The starting design is a 79-residue helical minibinder that lies across the strands and adjoining loops of its target, a YdhG-like domain-containing protein from Burkholderiales. All structures and binding effects described here are predictions, and nothing has been measured.

Target sequence: MSKTVPTDADVEAYCTAQPEARAADCRALIALMQQVSGHPPKMWGRMVGFGHHHYVYDSGREGDTFEIGFASGAGGKGDISLYLNCDASVNAGLLVQLGKHRHGKGCVYIKRLADVDKSVLAQLCEAALGALRR

Starting design: DEENDPSRLVQHAQAGDISAPELDRLFRRLIRLIRRARRVPPEDRMLYGLALIHLAAAPELSAARRRRARRVARELDRQ

A model of the two together, with the target as the first chain:
Amino acid sequence: MSKTVPTDADVEAYCTAQPEARAADCRALIALMQQVSGHPPKMWGRMVGFGHHHYVYDSGREGDTFEIGFASGAGGKGDISLYLNCDASVNAGLLVQLGKHRHGKGCVYIKRLADVDKSVLAQLCEAALGALRR
Amino acid sequence: DEENDPSRLVQHAQAGDISAPELDRLFRRLIRLIRRARRVPPEDRMLYGLALIHLAAAPELSAARRRRARRVARELDRQ
């Protein structure tokens, strides 16, 4: 059985496989998330992830995942899903300032990186990392 | 119910060598599990969401399946 682990798959190849505008957004996201997380990008299946988090639920279920990350829809279609592991009820002030997006309790969805304030996005990433690392 | 373990479902969705028929079966199983749950536990919501995001990113699935995966992931994330 395969485990949920990062691979040495080429992150640049992931970006290059995207349409040009999406590839540029992905590269900028990688730079931002690498800087705020302090970790290099790694491929976690079809997502680009940063850092490592081991979870154990009350049921005894456990596994491994990244701390923050993102995925582009296939062929650059749909949104970029930003996995920030943050709750909107906790980060409402930052989410109001972010720009065009949709969000849930664990993800932020954007169409283009240009639609959002990168400083606010970095703060959201920092908040998610802070909560996870405690 | 090992095959329905959310962590195992994420692992399968992440597999780089998974075939299109296998990925389609995984999609159908995932949707069935989410629909049958009266309320998905918070921990399971996160793992199911990750699996669905991987499916939405998978060119091996039909466009209709990918759109549905995105929609269900967003709905689940809002619970």

Binder helix 3 forms the middle of the interface, with Leu47 against target Tyr55 and Tyr57, and Leu50, Ile53 and His54 around target Met47. Helix 1 reaches target Gly45, Tyr55 and Arg61, while helix 4 meets the region from target Gly104 to Tyr109. Each mutant is made from, and compared with, the best design so far, called the template.

His54→Gln scores below the starting design. The histidine, in helix 3, hydrogen bonds to the backbone of target Trp44 and rests against Gly45, Arg46 and Met47. The mutant cannot be placed reliably on the target, so what glutamine does in its stead is unclear.

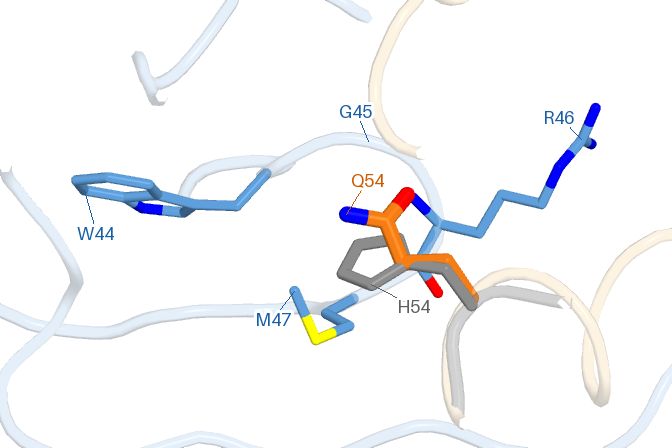
His54→Gln beside target Trp44, Gly45, Arg46 and Met47, with the old side chain gray, the new one orange and the target's residues blue. Only one of the repeated predictions is pictured each time, with dashes for its possible hydrogen bonds; only those that persist from model to model count as bonds in the text.

Leu50→Tyr/Ala58→Leu is strongly disfavored by the calculation. Leu50 sits against target Met47 and Tyr83, and Ala58, in the loop after helix 3, against target Arg46. Both swaps add bulk where the surfaces already meet, so crowding is plausible, but there is no dependable model and neither swap can be singled out.

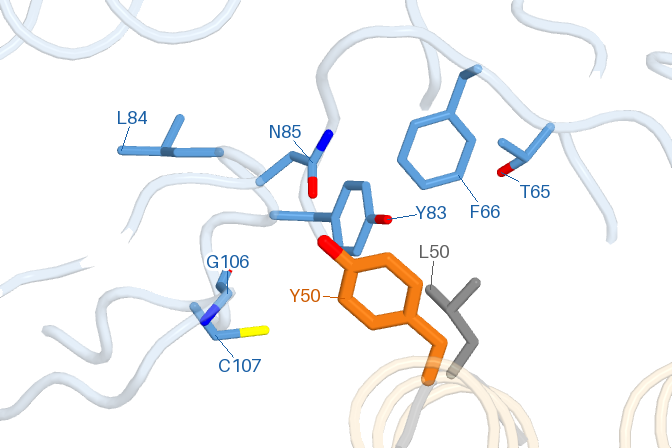
Leu50→Tyr overlaid on the template's pose, near target Phe66, Tyr83, Asn85 and Cys107.

Arg8→Gln/His54→Gln scores above the starting design and becomes the template. Gln54 keeps the hydrogen bond to the target Trp44 backbone and adds one to the Arg46 backbone, as suits an amide that both donates and accepts. In helix 1, Arg8 only grazes target Met1, and Gln8 has no lasting partner. Binder Glu43 also gains bonds to target Ser59 and Arg61. Since His54→Gln alone is disfavored, the swap at position 8 makes the difference, though its own contacts do not show how.

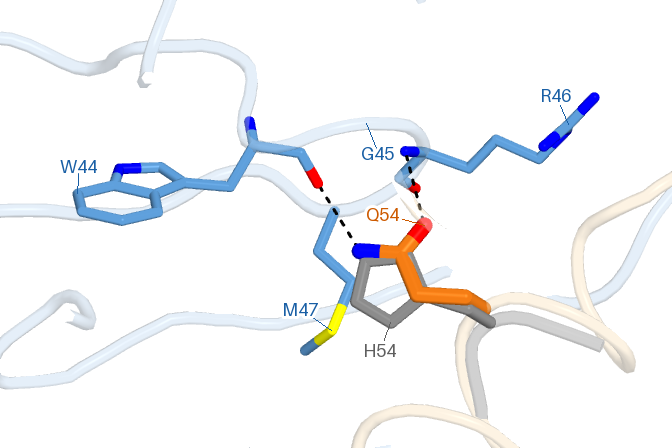
His54→Gln in the double mutant, with target Trp44, Gly45, Arg46 and Met47.

With Gln54→Thr, the mutant scores below the template. Threonine still touches target Met47 but gives up the hydrogen bonds to the Trp44 and Arg46 backbones. Its short, branched side chain probably cannot reach them.

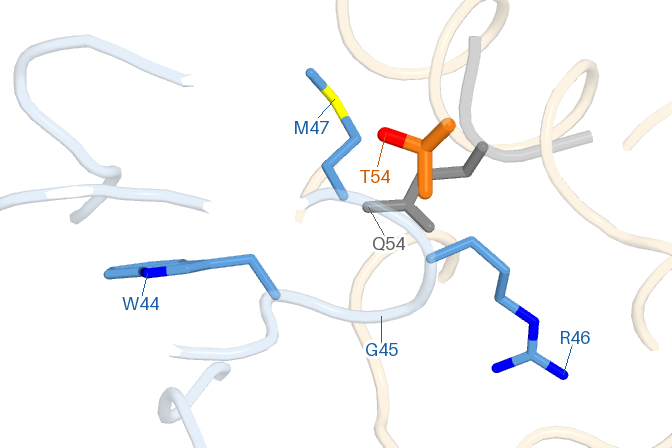
Gln54→Thr beside the target stretch from Trp44 to Met47.

Gln14→Asn scores far below the template. From helix 1, Gln14 lies against target Thr4, Trp44 and Gly45. Asparagine offers the same amide on a side chain one carbon shorter, which suggests that reach matters, although the mutant's position is too uncertain to confirm it.

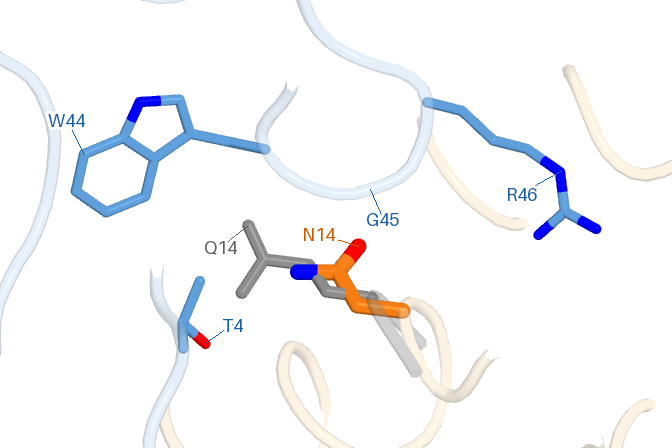
Gln14→Asn with target Thr4, Trp44, Gly45 and Arg46.

Asp17→Leu is disfavored by the calculation. This loop aspartate has no regular partner on the target, and leucine merely brushes target Arg46. Meanwhile binder Ser7 and Leu47 lose contact with target Arg61. The new hydrophobic group seems to find too little surface to cover.

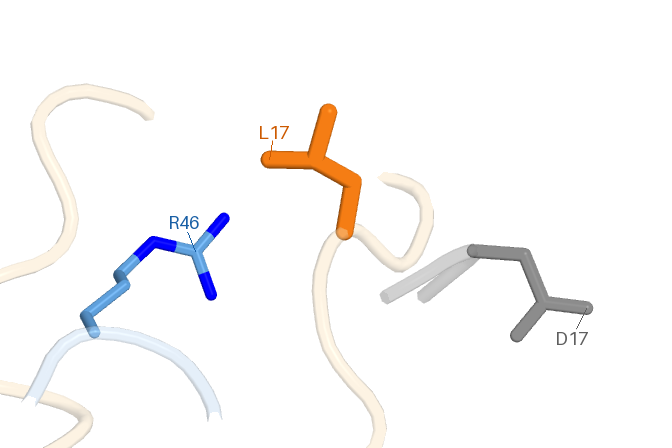
Asp17→Leu near target Arg46, with the old binder overlaid on the new pose.

The mutant Glu43→Gln scores far below the template. Glu43, in helix 3, leans on target Tyr57, hydrogen bonds to Ser59 and forms a salt bridge with Arg61. Glutamine keeps the shape but removes the charge, so the charge appears important, though no trustworthy complex emerges to show the consequences.

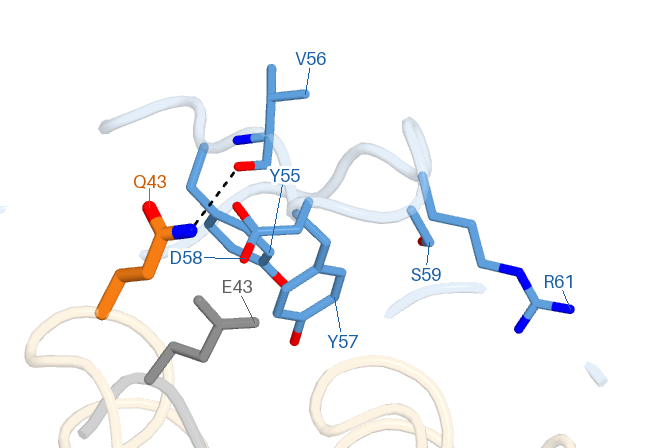
Glu43→Gln among target Tyr55, Tyr57, Asp58, Ser59 and Arg61.

Glu43→Tyr is also strongly disfavored, and its placement is unresolved. A large neutral ring cannot reproduce the salt bridge to target Arg61, and any stacking it might offer target Tyr57 apparently does not compensate.

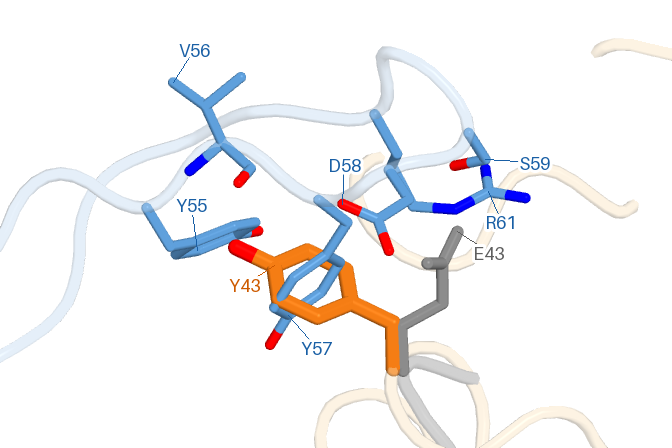
Glu43→Tyr superimposed on the template's pose, with target Tyr55, Tyr57, Ser59 and Arg61.

Ala73→Leu scores far above the template and is carried forward. In helix 4, alanine hardly reaches target Tyr109, whereas leucine settles against it. Covering an aromatic ring with a larger nonpolar side chain is a likely source of the gain. Distant contacts shift too: binder Ser7 now lies against target Tyr55, and the backbones of binder Gln14 and target Gly45 form a hydrogen bond.

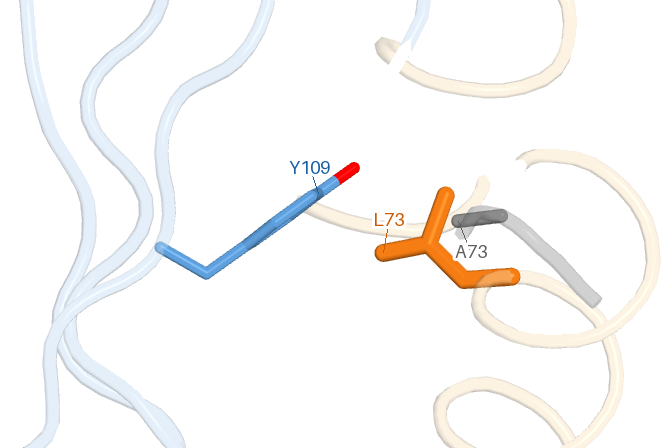
Ala73→Leu next to target Tyr109.

Ile53→Ala/Gln54→Thr scores far below the new template. Ile53 contacts target Met47 and Ser81, while Gln54 bonds to the target backbone at Trp44 and Arg46. Shortening both probably hollows out the middle of the interface. No reliable arrangement is found, and since threonine is already disfavored alone, the share of Ile53→Ala is unknown.

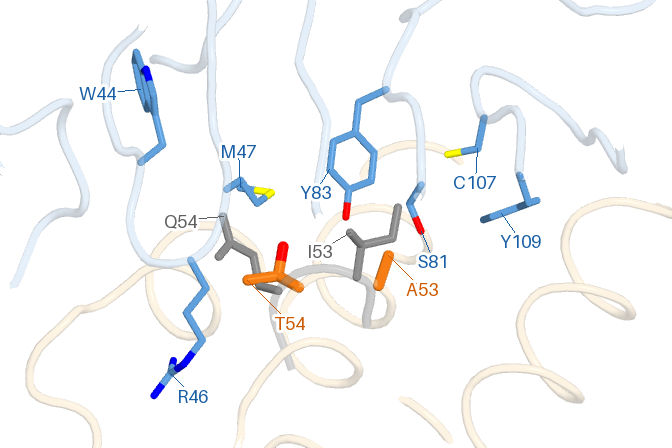
Ile53→Ala/Gln54→Thr with target Trp44, Arg46, Met47, Ser81 and Tyr83.

Gln14→Arg is strongly disfavored by the calculation. In this template, Gln14 fits against target Val5 and Trp44 and hydrogen bonds to Thr65 and the backbones of Gly45 and Asp64. Arginine is longer and charged, and its side chain lacks the amide's acceptor. The mutant has no convincing fit, but together with the asparagine result it suggests a site selective for glutamine's size and chemistry.

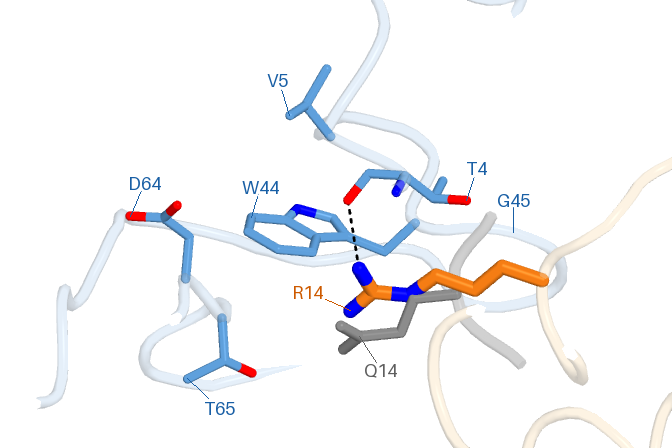
Gln14→Arg among target Val5, Trp44, Gly45, Asp64 and Thr65.

Arg45→Val/Arg70→Ile scores far below the template. Binder Arg45, in helix 3, sits near the like charge of target Lys105, and Arg70, in helix 4, touches target Gly78. Any relief of repulsion is evidently outweighed. Both new residues are beta-branched and may suit a helix less well, but without a dependable model the cause stays open.

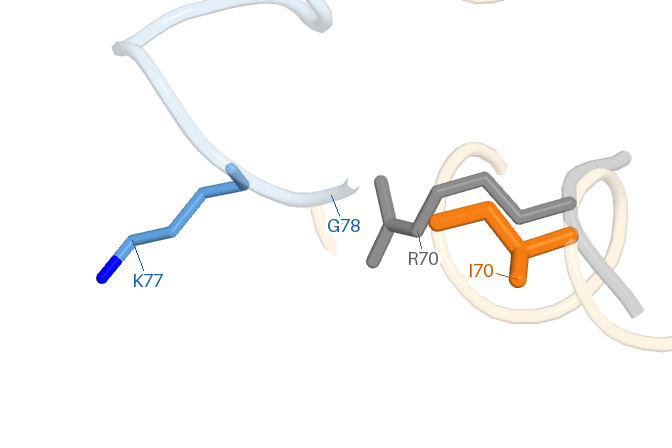
Arg70→Ile overlaid on the template's pose, beside target Lys77 and Gly78.

The pair Asp5→Tyr/Gln54→Phe is heavily disfavored. Asp5, in the binder's opening loop, forms a salt bridge with target Arg61, and Gln54 bonds to the target's Trp44 and Arg46 backbones. Tyrosine lacks the charge for the first job and phenylalanine the polar group for the second. The complex is poorly defined, and either loss could be responsible.

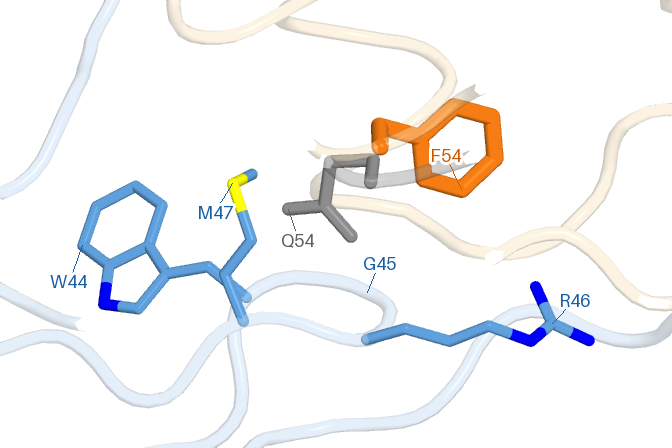
Gln54→Phe with target Trp44, Gly45, Arg46 and Met47.

Glu43→Gly scores below the template. Here Glu43 rests on target Tyr57 and hydrogen bonds to Ser59 and the Asp58 backbone, while sitting near Asp58's negative charge. Glycine retains only a glancing contact with Tyr57. The penalty is milder than glutamine's on the earlier template, so charge may not be the whole explanation at this position.

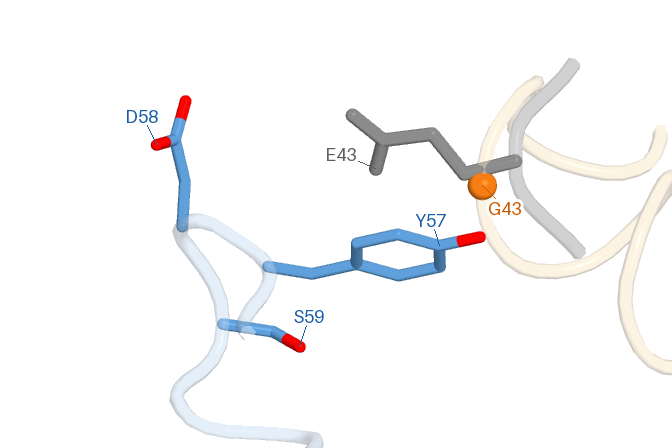
Glu43→Gly beside target Tyr57, Asp58 and Ser59.

With Glu43→Gln/Ala57→Leu, the design scores far below the template and has no clear position on the target. The first swap again removes the acid beside target Tyr57. Binder Ala57, at the end of helix 3, lightly touches target Arg46 and Ala71 through Ala74, where leucine may lack room. Glu43→Gln is strongly disfavored alone, however, so this says little about the leucine.

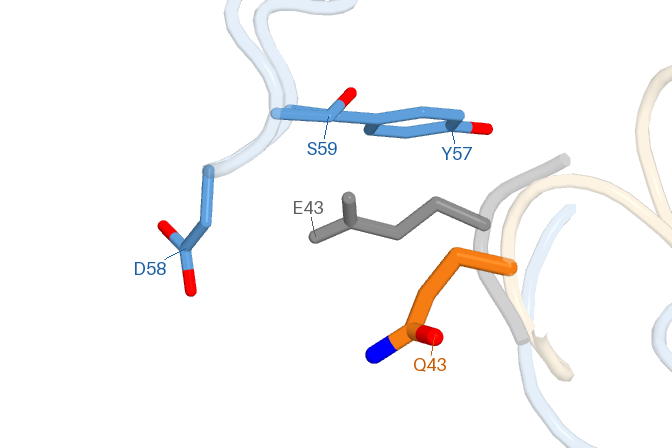
Glu43→Gln superimposed on the template's pose, with target Tyr57, Asp58 and Ser59.

Ser7→Tyr/Ala58→Asp is strongly disfavored by the calculation. Ser7 lies against target Tyr55 and hydrogen bonds to the Glu62 backbone, a spot that may be too tight for a ring. Ala58 touches target Arg46, with which an aspartate could in principle pair. No credible complex shows such a pairing, and the swaps' effects cannot be separated.

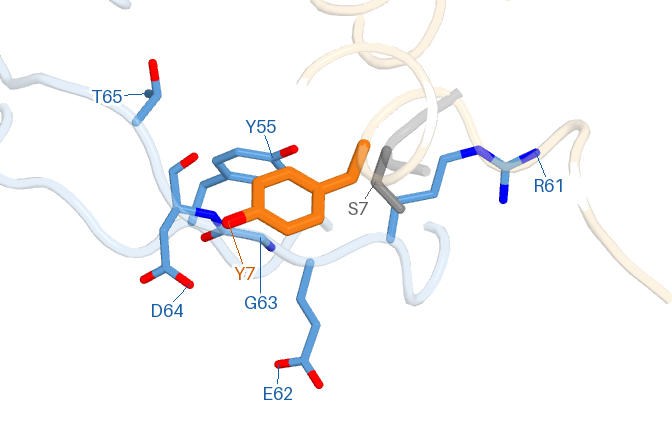
Ser7→Tyr overlaid on the template's pose, near target Tyr55 and Arg61 through Thr65.

Glu43→Asp scores above the template and is kept. Aspartate stays against target Tyr57 and gives up the hydrogen bonds to Ser59 and the Asp58 backbone, but it is no longer close to Asp58's charge. Binder Arg45 also ceases to crowd the like charge of target Lys105. The shorter acid may preserve a useful negative charge with less repulsion.

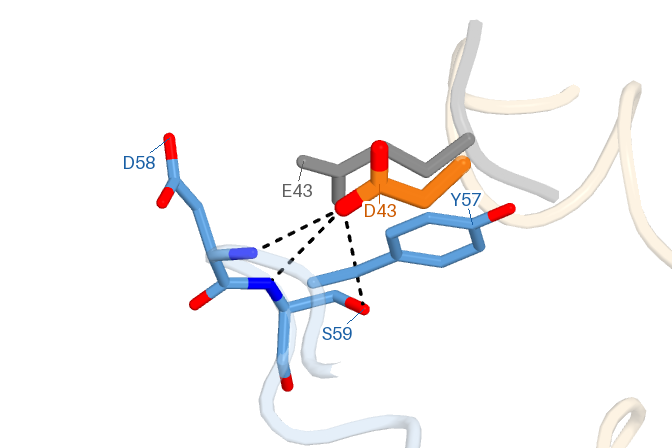
Glu43→Asp beside target Tyr57, Asp58 and Ser59.

Gln8→Arg, which restores the starting residue, scores far below the template. Neither side chain keeps contact with the target, so direct contacts do not explain the result. Binder Gln14 does lose its hydrogen bonds to target Thr65 and the Asp64 backbone, suggesting an indirect effect on how helix 1 sits.

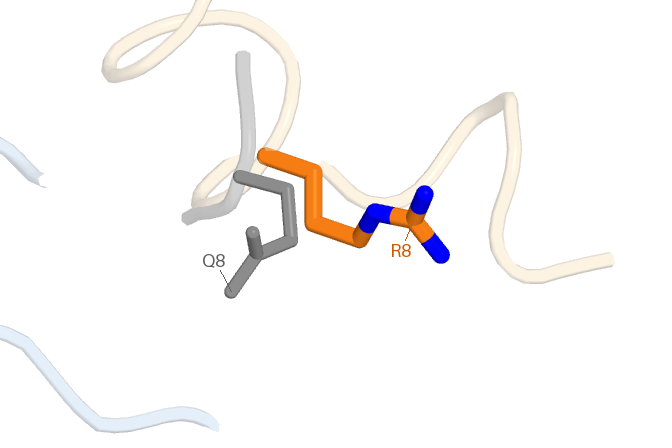
Gln8→Arg, with no target residue near enough to be drawn.

Gly16→Val is disfavored by the calculation. The loop glycine only skims target Thr4, whereas valine makes contact with target Lys3. Nearby, however, binder Gln14 loses its contact with target Trp44 and its backbone bond to Gly45. Valine may restrict the loop and displace this neighbor.

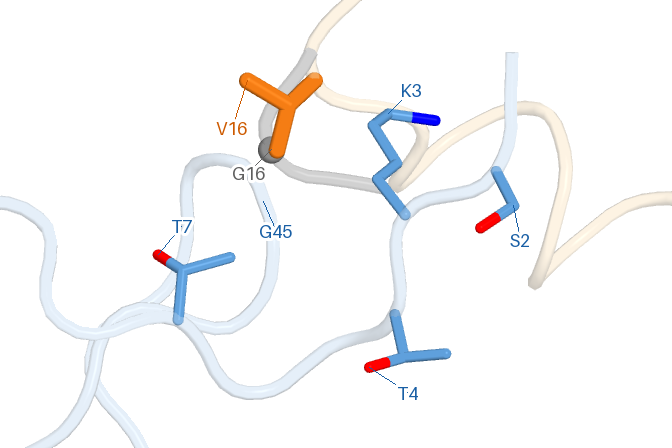
Gly16→Val with target Ser2, Lys3, Thr4, Thr7 and Gly45.

The best design overall carries Arg8→Gln/Glu43→Asp/His54→Gln/Ala73→Leu. It scores far above the starting design, and its interface is predicted with confidence.

Final design: DEENDPSQLVQHAQAGDISAPELDRLFRRLIRLIRRARRVPPDDRMLYGLALIQLAAAPELSAARRRRARRVLRELDRQ

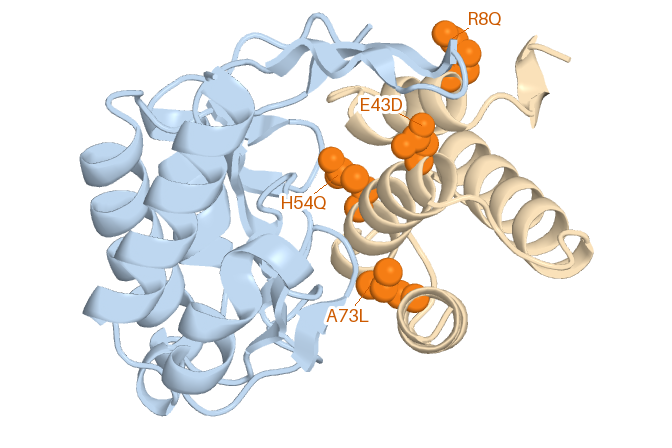
The whole final complex, with the target pale blue, the binder pale orange and the side chains that differ from the start as orange spheres.

Against this target, the predictions favor a nonpolar helical face with well-fitted polar groups around it. Binder Leu47, Leu50 and Ile53 cover target Tyr55, Tyr57, Met47 and Tyr83, and Leu73 extends that surface to target Tyr109, giving the largest predicted gain. Glutamine is favored at binder position 14, where it reaches target Asp64 and Thr65. It also suits position 54, bonding to the target backbone at Trp44 and Arg46, when paired with Gln8. Position 43 calls for an acid, preferably aspartate, while binder Asp5 and Asp44 pair with target Arg61 and binder Glu60 with target Arg46.

On the binder, the predictions argue against neutral residues at 43, asparagine or arginine at 14, threonine at 54, arginine at 8, and hydrophobic swaps at loop positions 16 and 17. Added bulk at 7, 50, 57 or 58 and trimming at 53 are also suspect, but that evidence comes only from paired swaps.